A binder for this site on the Clostridium Gp12 protein faces a problem of mixed chemistry. The surface is mostly helical, with nonpolar side chains lying among acids and lysines. Covering the nonpolar parts tends to shield nearby charges from water, and those charges then need partners.

Target sequence: MKLILNGKEYKVDKITRKKNTIFNEAYEKIKVKAETNAEFNDDDLDLMVAIIVKLYDEQFTEDEVNEDMEVADIIFNFMQVQIEIQSKLNRNIEKAQKAFQKGK

Starting nanobody: EVQLVESGGGLVQAGGSLRLSCVASGIDYDLLYAAWYRQPPGNERDWVATISLTRTKYADSVKGRFTVSRDNAKNTLYLQMNSLEPEDTATYYCWDKLYDIWGQGTLVTVSS

Predicted structure:
């Protein structure tokens, strides 16, 4: 997965189980707020920023994100992580299904 | 199950120092977004300090006197309290935003 900050592209290829666990815990809380039309407070945004920085292996800082990334992009990049994780899972399931068919 | 356990509270004279600890247990993970709160006797719980990966924030009443930090290897959050005042008397709680859990609290009493 990737994001742009100050015109520079940052990438992460590997989402470890620890990173996935941390993200999923936050995602469920953010998803509930989005589904109930509750507003995100500063603590919610700060948590999203901390998770983004952690998932990107601290290649940039929380201060850089908070100063240079628009709020809408913070939320977008956080939500995009779920899509990226799900996309990888679907590809791996497809590969496993093809391998199982060939092993008959 | 994730648990937070505070310790290090006690009786101290004004101008003294204490270091509070908050140990997270139940899973092996980092404390990504955590905070200290305090509840003075007969009052509501007030925010004291917040720590994320590298950022810290403090209530105006404690700036320059209190320092929040963590040791990820020990899953422990710290609150170093210096230049303590009688108004700092409270039960101090740690809170983790990710799991939305609180510790049981540790009492700090600052005498004149």
């Amino acid at each position: 997965m990737k994001l742009i900050l100050n015109g520079k592209e940052y990438k992460v290829d590997k989402i470890t189980r620890k990173k996935n666990t941390i993200f999923n815990e936050a995602y469920e809380k953010i998803k509930v707020k989005a589904e109930t039309n509750a507003e995100f407070n500063d603590d919610d945004l700060d948590l999203m920023v901390a998770i983004i920085v952690k998932l990107y292996d601290e290649q940039f800082t929380e201060d850089e994100v908070n100063e240079d990334m628009e709020v809408a992009d913070i939320i977008f990049n956080f939500m995009q992580v779920q899509i990226e994780i799900q996309s990888k899972l679907n590809r791996n399931i497809e590969k496993a299904q093809k391998a199982f068919q060939k092993g008959k | 199950e994730v648990q937070l356990v505070e310790s290090g509270g006690g009786l101290v004279q004004a101008g003294g120092s204490l270091r509070l600890s908050c140990v997270a247990s139940g899973i092996d993970y980092d404390l990504l977004y955590a905070a200290w709160y305090r509840q003075p006797p007969g009052n509501e719980r007030d925010w004291v300090a917040t720590i994320s990966l590298t950022r810290t924030k403090y209530a105006d009443s404690v700036k320059g006197r209190f320092t929040v930090s963590r040791d990820n290897a020990k899953n422990t959050l710290y609150l170093q309290m210096n230049s303590l005042e009688p108004e700092d008397t409270a039960t101090y709680y740690c809170w983790d935003k990710l799991y939305d859990i609180w510790g049981q609290g540790t009492l700090v009493t600052v005498s004149s």

Numbering is sequential along each chain, without an antibody numbering scheme. Structures and outcomes alike are computed, not measured. Each variant is built on the reference, the best design so far, and compared with it. Substitutions are always in the binder.

## Variant 1

Leu32Glu/Tyr33Gly alters CDR1. Leu32 packs against the target's Ile22 and Lys54, while Tyr33 lies on Leu47 and hydrogen-bonds to Asp43 and Asp46. With these substitutions, predicted binding falls sharply. No reliable pose emerges; placing a charge beside nonpolar surface and removing a ring could both be costly.

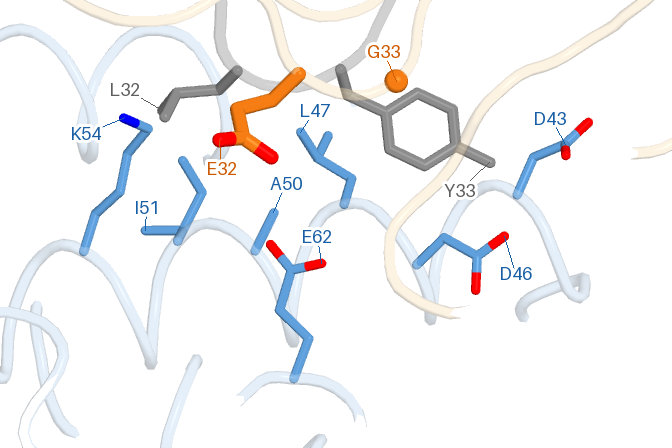
Leu32Glu/Tyr33Gly near the target's Asp43, Asp46, Leu47 and Lys54, with old side chains gray, new ones orange and target residues blue. These views use one predicted model apiece and draw its polar contacts as dashes; a bond that most other predictions lack is treated as absent in the text.

## Variant 2

Leu98His/Tyr99Ser changes CDR3, where Leu98 rests on the target's Ile22, Glu25 and Ala26, and Tyr99 on Glu25. The computed comparison comes out far worse. The placement is uncertain, but these more polar replacements probably cover the helix poorly.

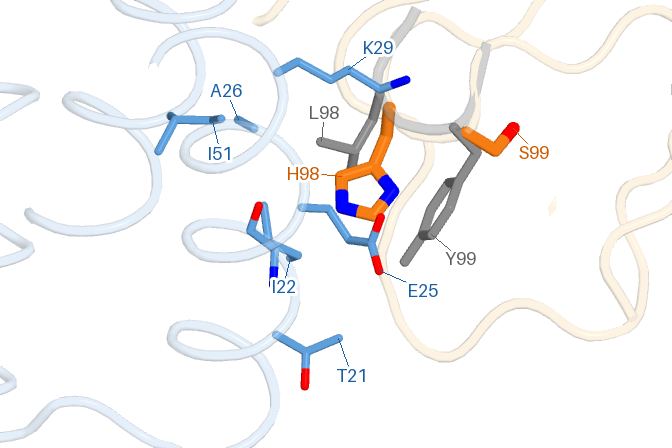
Leu98His/Tyr99Ser, laid onto the reference pose, with the target's Ile22, Glu25 and Ala26.

## Variant 3

Tyr29Ile/Asp30Gly replaces a tyrosine that grazes the target's Lys18 and an aspartate salt-bridged to its Lys54. The predicted interaction becomes much weaker. There is no trustworthy structure, though losing the charge pair is a plausible cause.

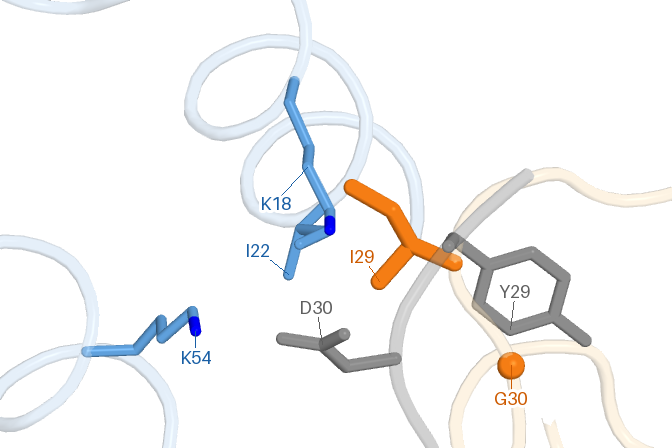
Tyr29Ile/Asp30Gly, overlaid on the reference pose, with the target's Lys18, Ile22 and Lys54.

## Variant 4

Ser52Tyr/Leu53Phe puts rings into CDR2. Both original residues hydrogen-bond to the target's Glu62, Leu53 through its backbone, and Leu53 also packs against Ala50, Val53 and Glu62. The variant is expected to bind far less well. It finds no dependable pose, perhaps because the rings crowd a close-fitting loop.

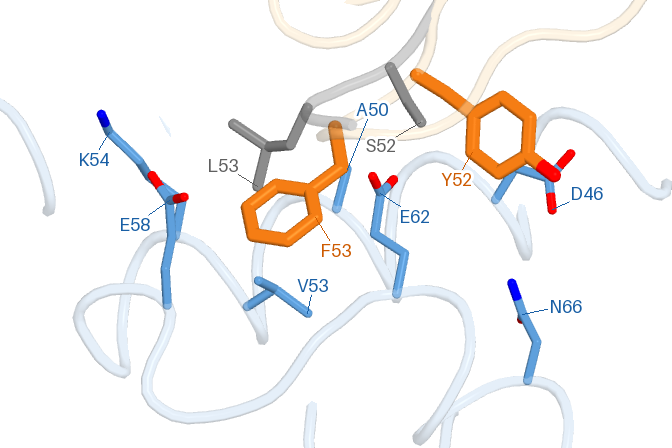
Ser52Tyr/Leu53Phe, laid onto the reference pose, with the target's Ala50, Val53 and Glu62.

## Variant 5

Thr54Ala/Asp100Ser changes a threonine that bonds to the target's Glu62 through both side chain and backbone, and an aspartate that brushes its Lys29. The modelled hold is much looser. The pose is unresolved, but alanine has no hydroxyl to offer the carboxylate, which may matter.

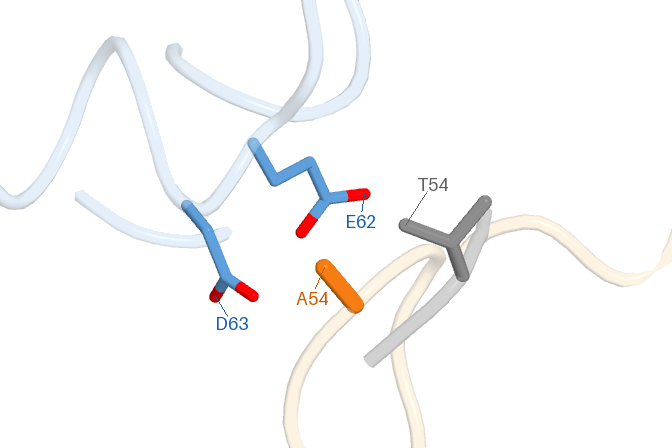
Thr54Ala with the target's Glu62 and Asp63.

## Variant 6

Tyr33Asn/Arg55Asn replaces the ring beside the target's Asp43, Asp46 and Leu47, and an arginine salt-bridged to Asp46 and Asp63. Predicted binding falls. No convincing complex forms; asparagine presumably supplies neither the ring's surface nor the arginine's charge.

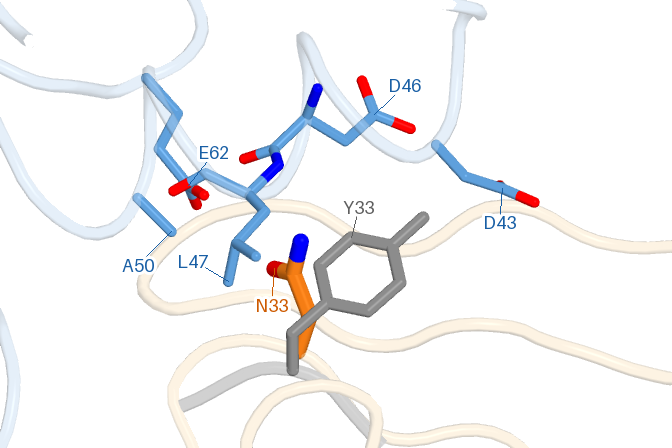
Tyr33Asn with the target's Asp43, Asp46 and Leu47.

## Variant 7

Asp28Asn/Leu53Ala neutralizes a residue at the edge of the target's Lys18 and trims the leucine lying on its Ala50, Val53 and Glu62. The computed result is better, and this becomes the reference.

Asn28 remains marginal, while Ala53 keeps Ala50, Val53 and the backbone bond to Glu62. The binder's Tyr29, Leu32 and Thr54 gain packing on Thr21, Ile51 and Glu58, respectively, although Leu32 leaves Ile22 and Tyr33 loses its hydrogen bonds. A smaller residue 53 may let the binder settle differently, but neither substitution is tested alone.

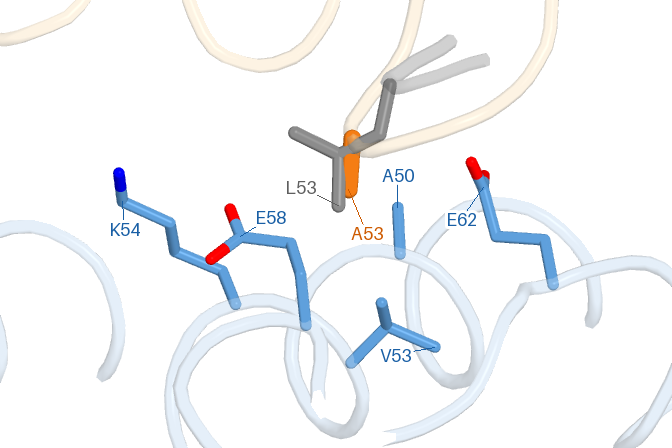
Leu53Ala with the target's Ala50, Val53 and Glu62.

## Variant 8

Tyr33Ser/Tyr99Lys removes rings that now rest on the target's Asp46 and Ala50 (Tyr33) and Glu25 (Tyr99). The interaction is predicted to be much weaker. No pose is credible, suggesting that a possible charge pair with Glu25 cannot offset the lost packing.

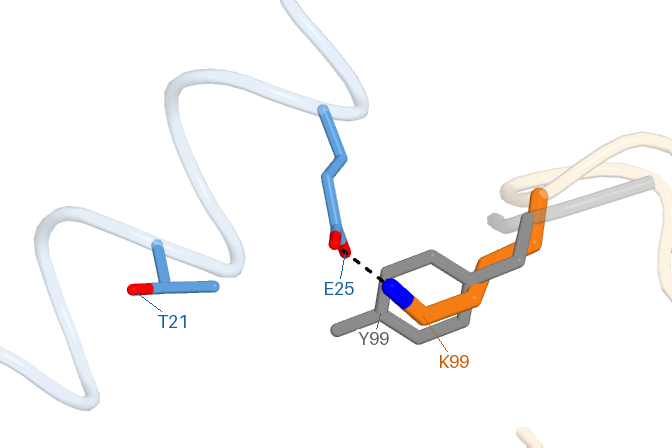
Tyr99Lys with the target's Thr21 and Glu25.

## Variant 9

Asp30Pro/Asp100Ser removes two acids. Asp30 now pairs with the target's Lys18 and Lys54 and touches Ile22, whereas Asp100 only skims Lys29. The binder is expected to fare far worse. Its placement is unclear, but as in variant 3, losing the charge at position 30 is a reasonable suspect.

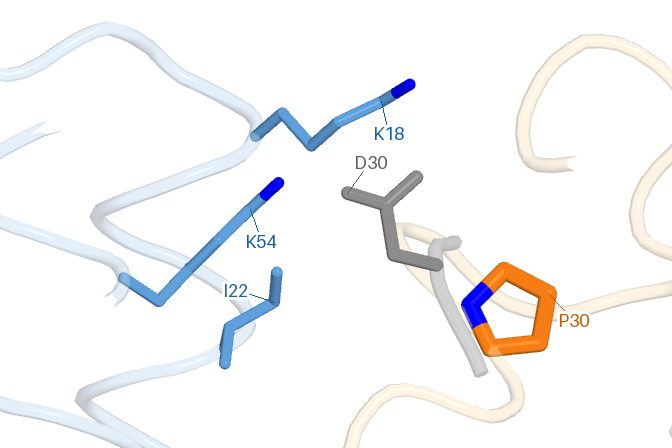
Asp30Pro, overlaid on the reference pose, with the target's Lys18, Ile22 and Lys54.

## Variant 10

Thr54Ser/Leu98Ser shrinks two side chains. Thr54 packs against the target's Glu58 and Thr61 and bonds to Glu62; Leu98 covers Ile22, Glu25 and Ala26. The predicted grip is far looser, with no settled pose. Serine preserves a hydroxyl at 54, so lost nonpolar surface at either position may be responsible.

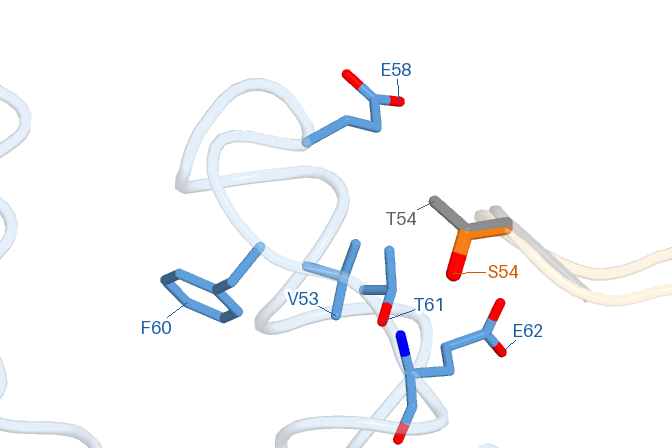
Thr54Ser, laid onto the reference pose, with the target's Glu58, Thr61 and Glu62.

## Variant 11

Leu32Pro/Ala53Val changes a leucine touching the target's Ile51 and Lys54, and the alanine on its Ala50 and Val53. Predicted binding rises, and both substitutions enter the reference.

Pro32 retains only Ile51. The binder's new Val53 keeps alanine's contacts and adds Lys54 and Glu58. Valine may fill this space without the crowding of a longer side chain, and proline may stiffen CDR1; their contributions cannot be separated.

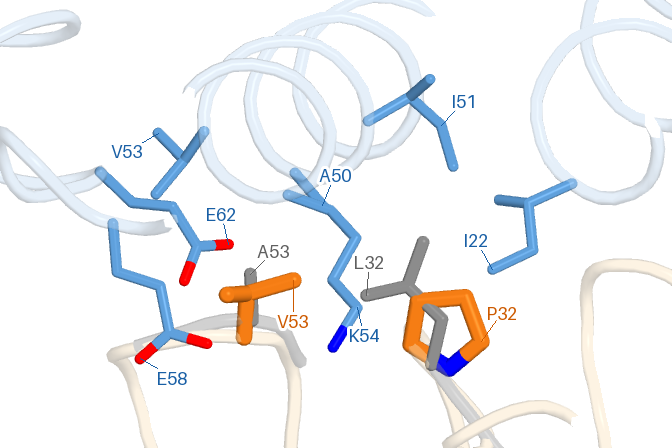
Leu32Pro/Ala53Val with the target's Ala50, Ile51, Val53, Lys54 and Glu58.

## Variant 12

Pro32Arg/Tyr33Met replaces the residues resting on the target's Ile51 and Asp46, respectively. The computed outcome is far worse. Without a reliable pose the cause is open, though arginine probably suits the neighborhood of Ile51 and Lys54 poorly.

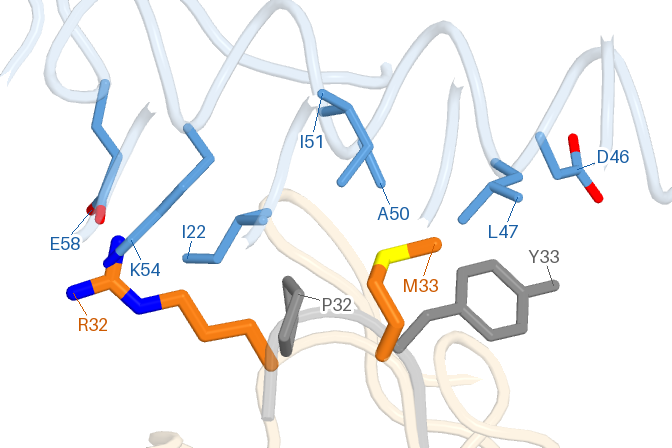
Pro32Arg/Tyr33Met, overlaid on the reference pose, with the target's Asp46, Ile51 and Lys54.

## Variant 13

Thr54Asn/Arg55Asn changes the threonine contacting the target's Glu58, Thr61 and Glu62, and the arginine that lies on Glu62 and pairs with Asp63. The modelled interaction is much weaker.

Backbone bonds to Glu62 survive, but Asn54 loses Glu58 and the bond between side chains at Glu62. Asn55 offers Asp63 only a neutral hydrogen bond. The binder's Val53 trades Lys54 for Glu62, and its Lys57 gains a salt bridge to Asp46, which apparently does not compensate.

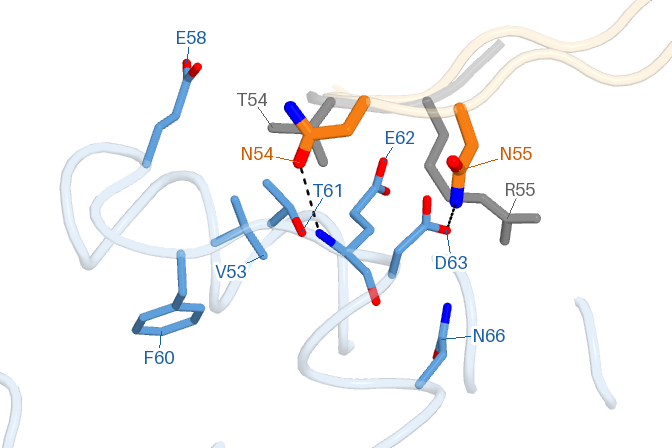
Thr54Asn/Arg55Asn with the target's Glu58, Thr61, Glu62 and Asp63.

## Variant 14

Tyr29Ser/Ala34Met replaces a ring now lying on the target's Lys18 and Ile22, and an alanine with no stable target contact. This variant is expected to bind far better and becomes the reference.

Ser29 packs against Lys18 and hydrogen-bonds to its backbone. In CDR3, Lys97 gains a salt bridge to Asp43, and Leu98 reaches Leu47. A small polar residue may allow closer seating. Met34 makes no lasting target contact either, but could help by supporting the loops.

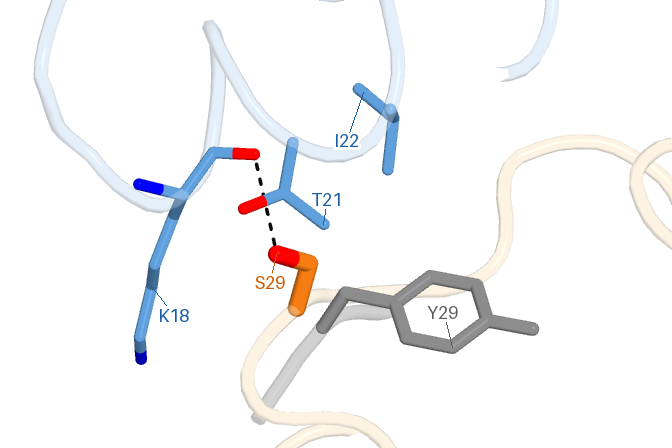
Tyr29Ser with the target's Lys18, Thr21 and Ile22.

## Variant 15

Ser29Trp/Tyr99Arg changes the serine bonded to the target's Lys18 and the tyrosine on its Glu25. The predicted hold is looser.

Arg99 forms a salt bridge with Glu25, and Tyr33 gains Leu47. However, Trp29 leaves Lys18 for Thr21, Pro32 loses Ile51, and Lys97 loses Asp43. The bulky ring may displace the binder enough to outweigh the new charge pair.

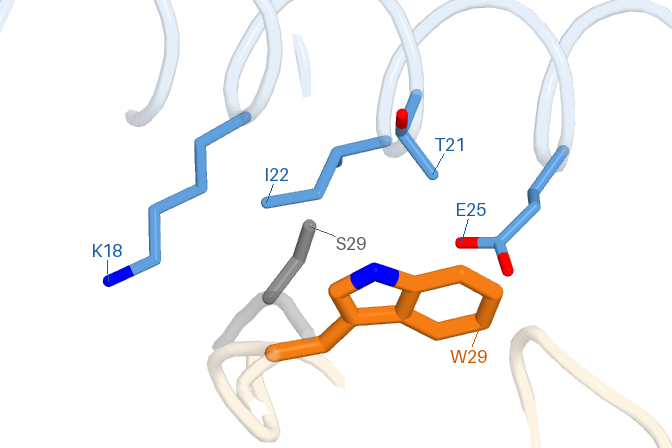
Ser29Trp with the target's Lys18, Thr21 and Ile22.

## Variant 16

Ser29Glu/Leu98Met replaces the same serine at the target's Lys18, and the leucine spanning its Ile22, Glu25, Ala26 and Leu47. Computed binding falls steeply.

Glu29 lies on Thr21 and Ile22 without pairing with Lys18. Met98 keeps Ile22, Glu25 and a backbone bond to the target's Lys29, but loses Ala26 and Leu47. Both the missing Lys18 bond and the thinner packing probably contribute.

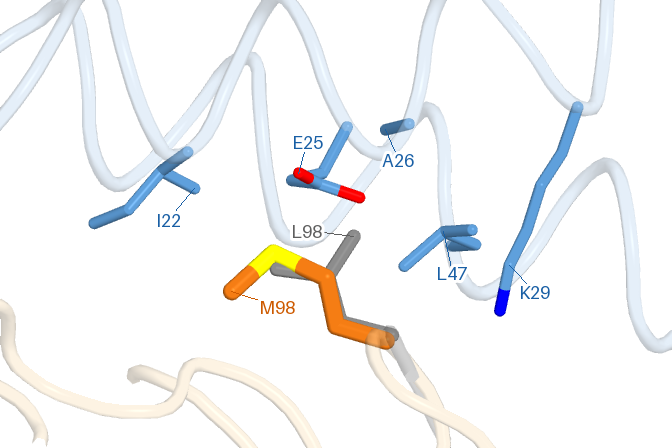
Leu98Met with the target's Ile22, Glu25, Ala26 and Leu47.

## What the target wants

The best design is variant 14, carrying Asp28Asn/Tyr29Ser/Leu32Pro/Ala34Met/Leu53Val. It has a confidently modelled interface and is predicted to bind far better than the start.

Final sequence: EVQLVESGGGLVQAGGSLRLSCVASGINSDLPYMAWYRQPPGNERDWVATISVTRTKYADSVKGRFTVSRDNAKNTLYLQMNSLEPEDTATYYCWDKLYDIWGQGTLVTVSS

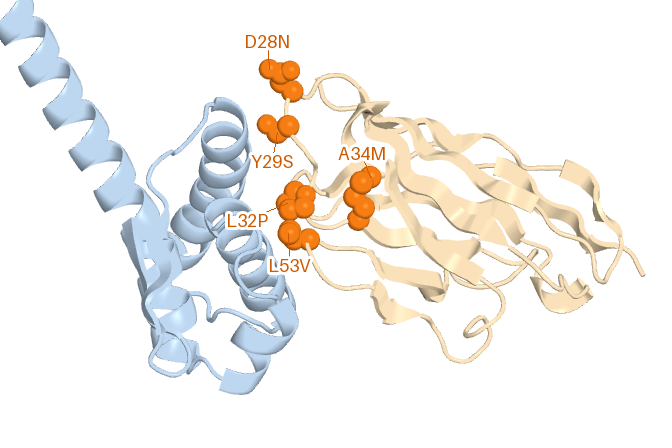
The final complex, with the target pale blue, the binder pale orange and side chains that differ from the start as orange spheres.

Because substitutions come in pairs, individual preferences remain inferences. In CDR1, the predictions favor a small hydrogen-bonding residue at 29 for the target's Lys18 backbone, an acid at 30 for Lys54, and a nonpolar residue at 32 against Ile51. They also favor keeping Tyr33, although the final contacts do not explain why.

In CDR2, they favor Ser52 and Thr54 hydroxyls, together with the loop backbone, around the target's Glu62. Position 53 suits a compact hydrophobe against the target's Ala50 and Val53, and position 55 a positive charge for Asp63. In CDR3, they favor Lys97 opposite Asp43, a branched leucine at 98 across Ile22, Ala26 and Leu47, and a ring at 99 on Glu25.

The predictions discourage long or bulky residues at 29, rings at 52 and 53, charge at 32, polar replacements at 98, and removing the charges at 30 and 55.